Designing a minibinder against an Oceanobacter DUF6795 protein

The target is a DUF6795 domain-containing protein from Oceanobacter, possibly just one domain of it. The site is a face of beta strands and neighboring loops, with both hydrophobic and polar side chains.

Target sequence: MLKINLKSAVLTLLVIASSIPIASYSKDQTMGFFLEKKCLFSGFSGVLVDKGSPLANVELHRKVEYRDKLYEDKVITDKDGRFTFESLWVRPIIDDIDQFAAHQYIKTHTIDSEILIWRGGKLDPKEHAEFGYKIKNSICDISNTLKTMNSNPASNGIVISICEITEKGI

Starting binder, 69 residues: MLESPRAQRYFARFREFLAENNLGNDPEAAREFKRELLAEVEASKGDPDDEDLNRLYIFVQRFFGFPDR

Folding the sequences together gives this model.
């Protein structure tokens, strides 16, 4: 009769599986599955200014749409008007390399208005594909008009922004 | 990634449209661009190279609607 042996083996396996993998799993869902993560919005840094004067302690609100899901985060400029957005990653359940599209938006609030900082779209899931390089520094002047930024003819994205790139990286 | 040459040409036209039409803030011009692109999608139905054109059409539609949904 295998009932006692089966129940003992099942309990042992459940304890091992439930205590070890669960305790260590949380960070990025890579424990059991290895779908390649997609970059929805490449990180970048800059200084928020008004006619060259830094805007300290201003909230920048980022929104990204991917496959009918909305992803949002916020950063606050420091005393020198500096901000950093980290790259936004997702591990999708369905592989969509041939169909990848992410829509990107950053706004801020001033006392009097909301200001559009960045409106973009990304058609390549690789980090920094919007321009083909990392934006290490930029100047985002709220007195600027919005303009199209990426002129890359290979076109992995469209970016409209008030920002001017001042330092490129790898 | 858009690999179809036709889709790549329309993507370049979309960038030009944005640069020349107040970043798409002209609603009539935006509707006309979308209408032209949809007509191209319909004309290319069944062509494997034009899956990218349909993808571009969806991208353009969402670009104009986001984030105001």
């Amino acid at each position: 009769m295998l009932k006692i042996n089966l129940k003992s083996a099942v309990l042992t396996l459940l304890v091992i599986a439930s205590s070890i993998p669960i305790a260590s799993y949380s960070k990025d869902q890579t424990m059991g599955f290895f779908l390649e993560k997609k970059c929805l919005f490449s990180g970048f840094s800059g200084v928020l200014v008004d006619k060259g004067s830094p805007l300290a302690n201003v909230e920048l609100h980022r929104k990204v749409e991917y496959r009918d899901k909305l992803y949002e985060d916020k950063v606050i400029t420091d005393k020198d008007g500096r901000f950093t957005f980290e790259s936004l990653w997702v591990r999708p359940i369905i592989d969509d390399i041939d169909q990848f599209a992410a829509h990107q938006y950053i706004k801020t609030h001033t006392i009097d208005s909301e200001i559009l900082i960045w409106r973009g779209g990304k058609l390549d899931p690789k980090e920094h594909a919007e321009f083909g390089y990392k934006i290490k520094n930029s100047i985002c002047d709220i007195s600027n008009t919005l303009k199209t930024m990426n002129s890359n003819p290979a076109s992995n994205g469209i970016v409209i922004s008030i920002c001017e790139i001042t330092e490129k990286g790898i | 990634m858009l690999e179809s040459p036709r889709a790549q040409r329309y993507f370049a036209r979309f960038r030009e449209f944005l640069a020349e039409n107040n970043l798409g803030n002209d609603p009539e011009a935006a509707r006309e661009f979308k209408r032209e692109l949809l007509a191209e999608v319909e004309a290319s139905k069944g062509d494997p190279d034009d899956e990218d054109l349909n993808r571009l059409y969806i991208f353009v539609q969402r670009f104009f609607g986001f984030p105001d949904r």

All structures and outcomes here come from computer prediction, and none was measured in an experiment.

At the start, Phe11, Phe14, Arg15 and Leu18 in the binder's first helix gather around target Ile158. From the third helix, Phe59 and Phe63 lie on the same patch, Arg55 reaches the target's loops, and Arg62 pairs with target Glu65 and Asp68.

What happens when R15V puts a small hydrophobic residue in the first helix? The design is predicted to bind more weakly. Both arginine and valine rest against target Ile158, so the contacts do not explain the loss. The starting design remains the running best.

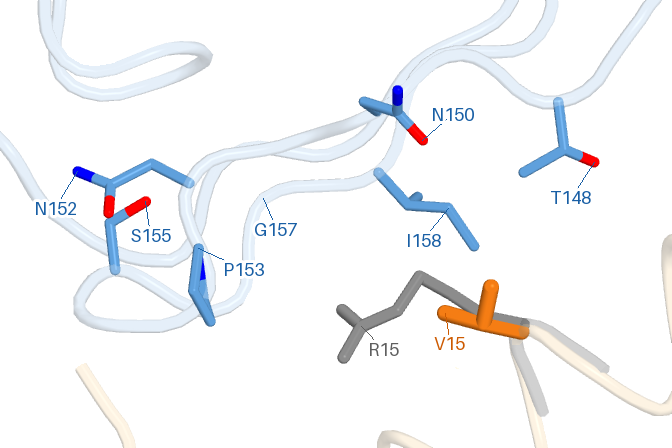
R15V near target Asn150, Gly157 and Ile158, with the old side chain gray, the new one orange and target residues blue. Here and below, any dashes link polar atoms that lie close in one sampled model; only those that persist from model to model count as bonds in the text.

How does the third helix take F59Y together with F64R? Predicted affinity is far lower, and both are dropped. Binder Phe59 sat among target His103, Gly121, Leu123 and Ile158, while Phe64 only grazed target Arg119. The mutant cannot be placed reliably. Burying a tyrosine hydroxyl may be costly, as may bringing two arginines together, but the effects cannot be separated.

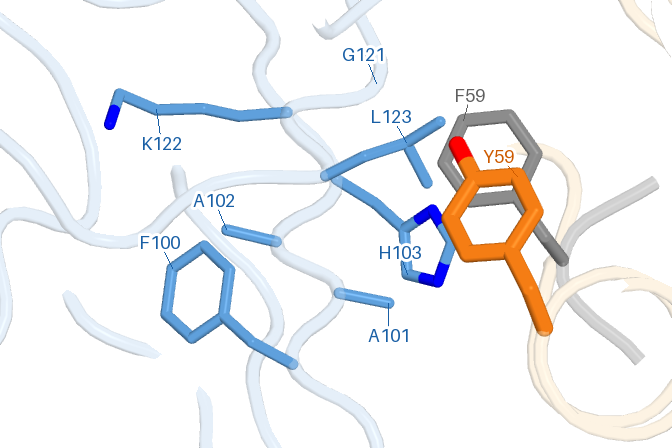
F59Y with target His103, Gly121 and Leu123.

What about R55E and F64H in the same helix? The modelled interaction gets weaker, so neither is kept. Binder Arg55 hydrogen-bonded to the backbone of target Asp98, Phe100 and Leu123. Glutamate, which cannot donate such bonds, keeps only the contact with target Gln99, and His64 stays at the fringe. Binder Met1 gains a hydrogen bond, but Arg62 loses its salt bridge to target Glu65 and binder Phe66 loses some packing.

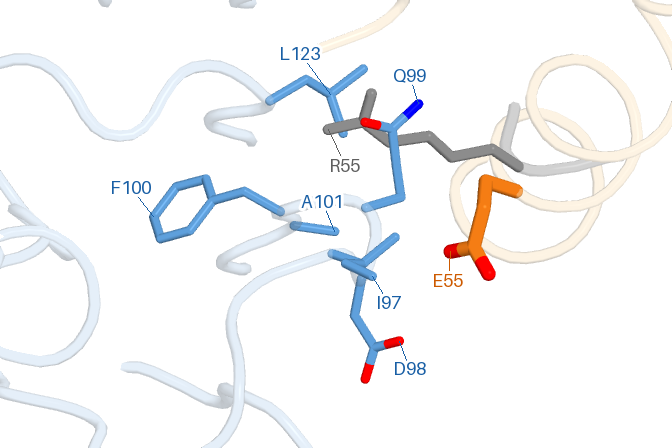
R55E beside target Asp98, Gln99, Phe100 and Leu123.

Does F66T, in the binder's tail, make a difference? Predicted affinity stays about the same, and the running best is unchanged. The ring lay across target residues including Glu65, His103 and Tyr105, whereas threonine makes no lasting contact. A broad contact from a possibly mobile tail seems to be worth little.

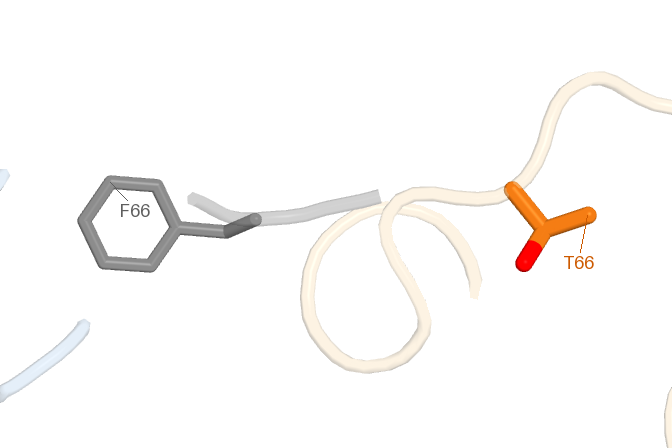
F66T, with the old binder laid onto the new pose and no target residue near enough to draw.

What do F11H and F14L do in the first helix? The binder is predicted to bind much more weakly, and the pair is discarded. Both rings touched target Ile158, and binder Phe11 also met target Leu123, Ser155 and Gly157. No dependable pose emerges for the mutant. A polar ring and a smaller side chain probably cover this patch poorly, though either could be responsible.

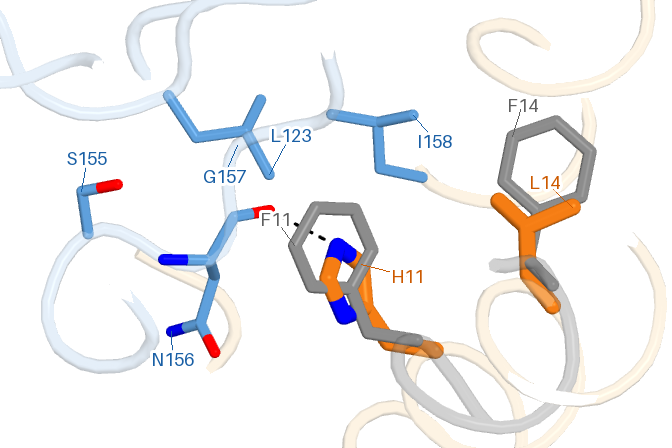
F11H and F14L near target Leu123, Gly157 and Ile158.

How does R55H fare alone? It is predicted to bind more tightly and becomes the running best. Histidine keeps the contact with target Gln99 and the bond to the backbone of target Phe100, giving up arginine's other backbone bonds. Meanwhile binder Asp52 gains a hydrogen bond to target Gln99. A compact hydrogen-bonding side chain may let this loop settle better against the helix.

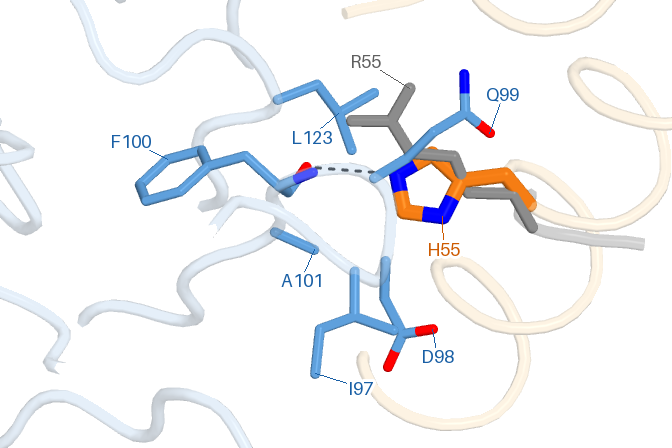
R55H beside target Gln99, Phe100 and Leu123.

What if H55R is combined with I58L? Predicted affinity is lower, so His55 and Ile58 stay. The restored arginine touches target Gln99 but lacks the bond to target Phe100, and neither residue at binder position 58 holds a target contact. This fits a preference for histidine, although I58L could also act within the binder.

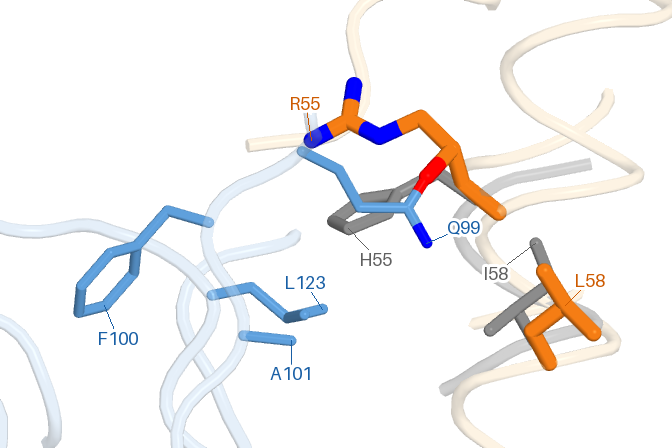
H55R and I58L with target Gln99 and Phe100.

How does the tail respond to F66H? The modelled interaction is essentially unchanged, and Phe66 is retained. Histidine gives up the packing on target Glu65, Leu70, His103 and Tyr105, while binder Leu2 and Arg15 gain hydrogen bonds to target Asn156 and Pro153, respectively. Again the tail's ring appears dispensable.

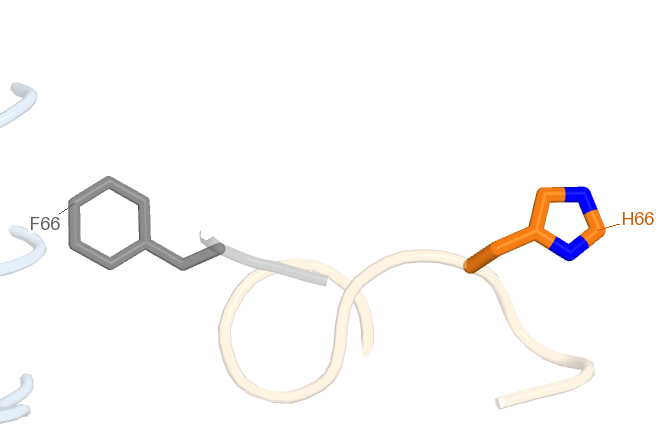
F66H, with the old binder overlaid on the new pose and no target residue within drawing range.

What follows from R15Y with D52T? Predicted binding is far weaker, and neither is carried forward. Binder Arg15 bonded to the backbone of target Gly157 and leaned on target Ile158, while binder Asp52 bonded to target Gln99. The mutant's position is too uncertain to show whether the bulky ring, the loss of aspartate or both are at fault.

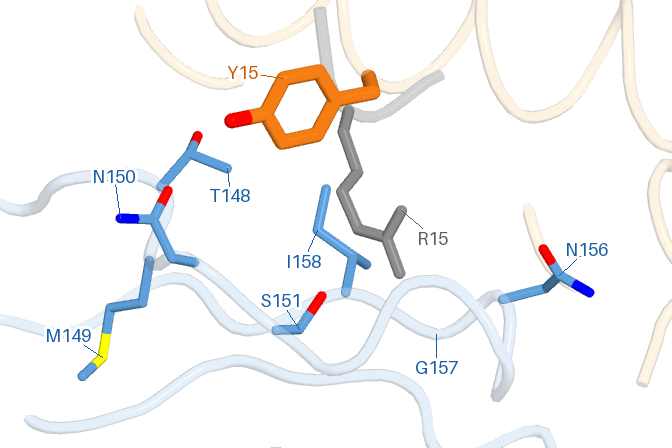
R15Y near target Asn150, Gly157 and Ile158.

And D52L by itself, in the third helix? The design is predicted to bind more weakly, so Asp52 stays. Leucine touches target Gln99 but cannot hydrogen-bond to its amide. Also lost are the links from binder His55, Arg62 and Phe63 to target Phe100, Asp68 and Arg119, respectively, which suggests that aspartate helps position the whole helix.

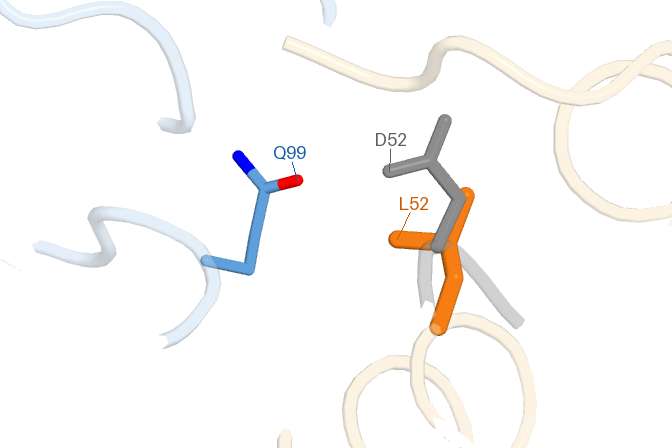
D52L beside target Gln99.

Does the neighboring mutation E51S matter? Predicted affinity hardly moves, and the running best stands. Glutamate and serine both just brush target Gln99, so the charge here seems to contribute little.

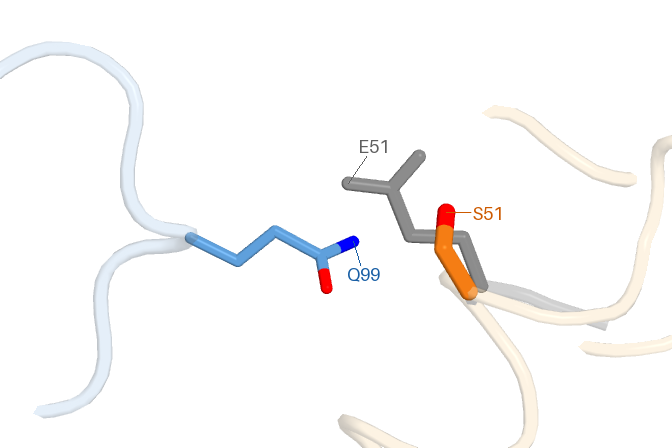
E51S near target Gln99.

What comes of pairing F11I with F63Y? The modelled interaction weakens, and both phenylalanines remain. Binder Ile11 reaches only target Ile158, losing target Leu123, Ser155 and Gly157. Binder Tyr63 keeps its backbone bond to target Arg119 and meets target His103, but leaves target Gly120 and Ile160. Either mutation could reduce coverage of the hydrophobic patch.

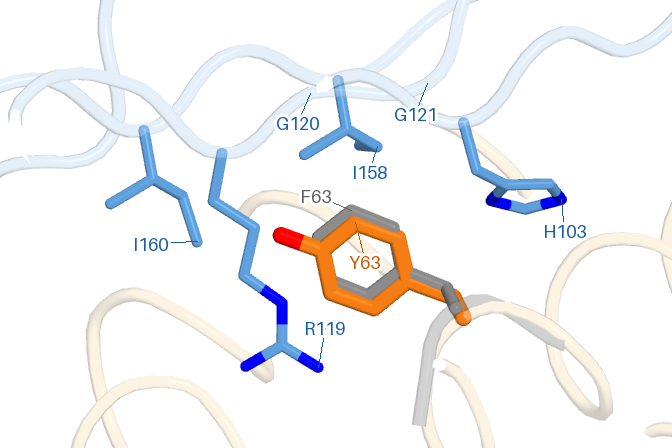
F63Y among target His103, Arg119, Ile158 and Ile160.

What does reversing a tail charge with D68K do? The design is predicted to bind about as tightly as before, and the mutation is not adopted. Neither side chain settles against the target, which probably explains the indifference.

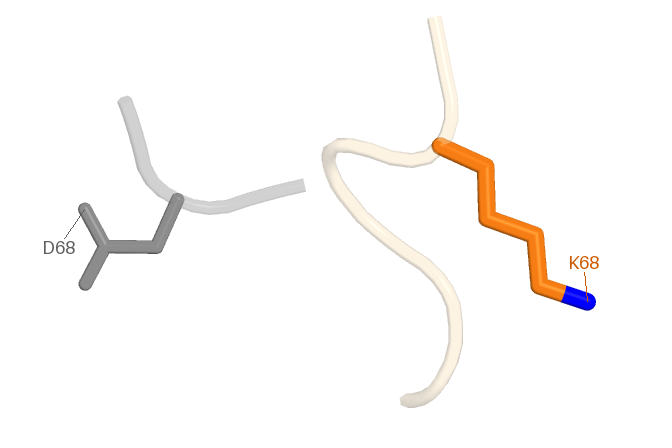
D68K, with the old binder superimposed on the new pose and no target residue close enough to show.

How about the charge reversal E51R? Predicted affinity is again level, so Glu51 stays. Arginine lies against target Gln99, and the backbone of binder Leu2 gains a bond to target Asn156, without evident benefit. Binder position 51 thus accepts negative, neutral and positive side chains.

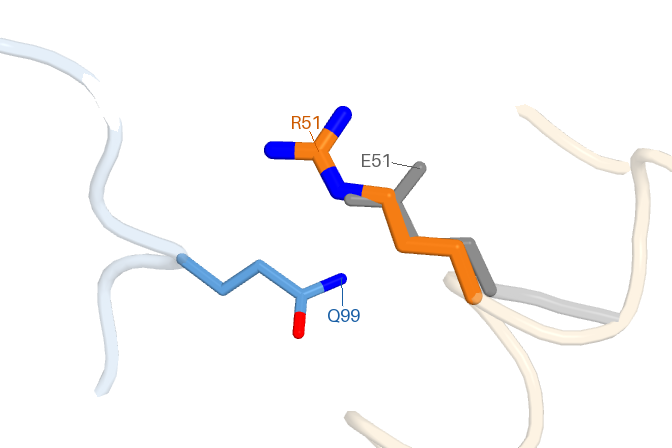
E51R beside target Gln99.

What happens when F59I trades one hydrophobic residue for another? The modelled interaction becomes much weaker, and Phe59 is kept. Its ring spanned target His103, Gly121, Leu123 and Ile158, and with isoleucine no trustworthy arrangement is found. Glycine has no side chain, so it probably leaves a hollow that a flat ring fills better than a short, branched group.

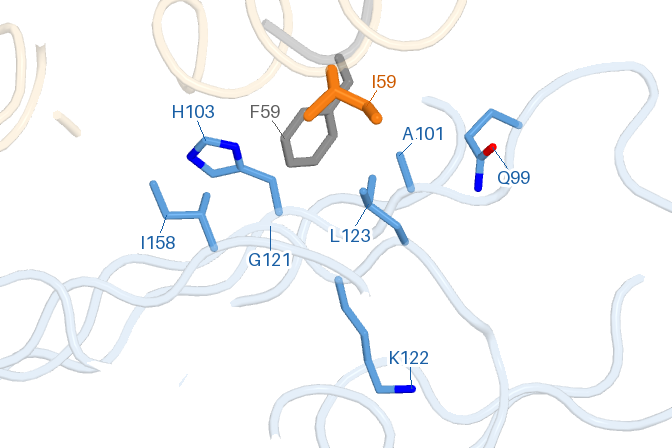
F59I among target His103, Gly121, Leu123 and Ile158.

What do A19R and L23H bring to the first helix and the loop after it? Predicted affinity is higher, and both join R55H in the running best. Where alanine scarcely reached target Thr148, Arg19 lies against it and hydrogen-bonds to target Asn150. Binder His23 preserves leucine's contacts with target Leu146 and Ile160, adds target Lys147, and bonds to the backbone of target Leu146 and Thr148 and to the Thr148 side chain. Binder Leu18 also meets target Ile160. Polar partners appear to suit this strand, though neither mutation can be credited alone.

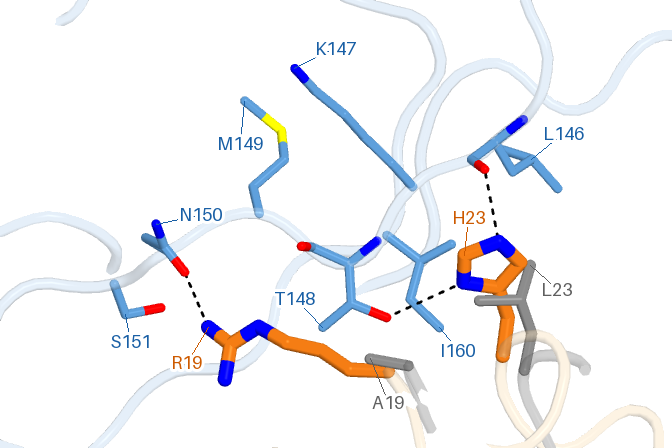
L23H and A19R along target Leu146, Thr148, Asn150 and Ile160.

How do R62K and F64E fare in the third helix? The binder is predicted to bind more weakly, so both are set aside. Lys62 keeps the salt bridge to target Glu65 and gains a backbone bond to target Arg119, but loses target Asp68. Binder Glu64 loses the backbone bond that Phe64 made to target Arg119, and the tail's contacts shift. Arginine's broader charged group may span the two acids better, but the glutamate could also be to blame.

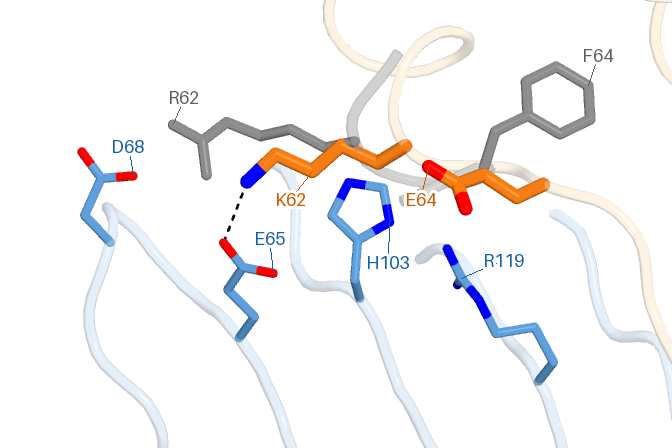
R62K and F64E with target Glu65, Asp68, His103 and Arg119.

What does R15V do now, accompanied by F64L? The modelled interaction gets stronger, and both enter the running best. Val15 exchanges arginine's bond to the backbone of target Gly157 for packing against target Asn150 and Ile158. Binder Leu64 only skims target Arg119, without the earlier bond, while binder Leu2 and Phe63 gain contacts with target Asn156 and Gly121, respectively. Since R15V alone lowered predicted affinity in the starting design, the gain may come from F64L, from the changed surroundings, or from both.

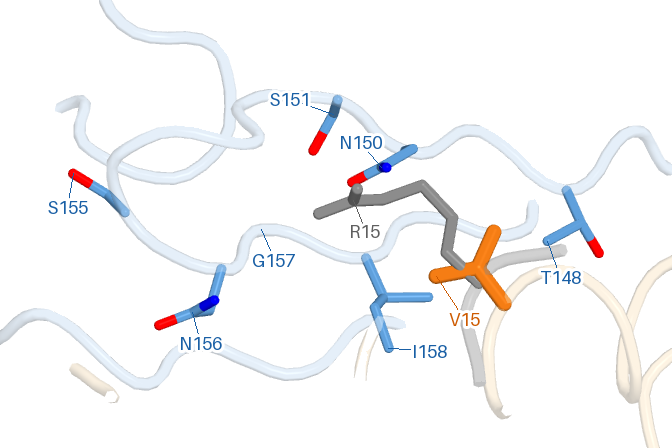
R15V near target Asn150, Gly157 and Ile158.

The best design overall carries R15V, A19R, L23H, R55H and F64L. It is predicted to bind far more tightly than the start, and its interface is modelled with confidence.

Final sequence: MLESPRAQRYFARFVEFLRENNHGNDPEAAREFKRELLAEVEASKGDPDDEDLNHLYIFVQRFLGFPDR

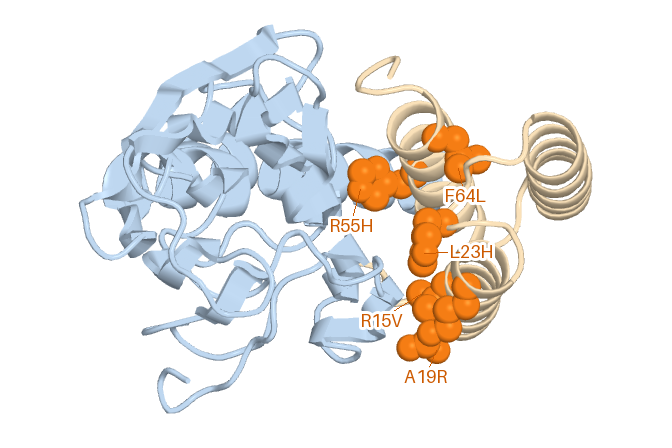
The final complex, with the target pale blue, the binder pale orange and the side chains that differ from the start as orange spheres.

The predictions favor a binder that covers target Gly121, Leu123, Ile158 and Ile160 with phenylalanines. The evidence is clearest for binder Phe59, since Phe11, Phe14 and Phe63 were changed only in paired mutations. Around this core they favor polar partners: binder Asp52 and His55 for target Gln99 and Phe100, binder Arg19 and His23 together for the strand bearing target Leu146 and Thr148, and probably binder Arg62 for target Glu65.

On the binder, the predictions argue against shrinking the central rings, making them more polar, or putting leucine at position 52. Position 64 seems best left hydrophobic, though it was never changed alone, and valine at 15 is favored only in the later design alongside Leu64. Positions 51, 66 and 68 accept the substitutions tried with little change in predicted affinity.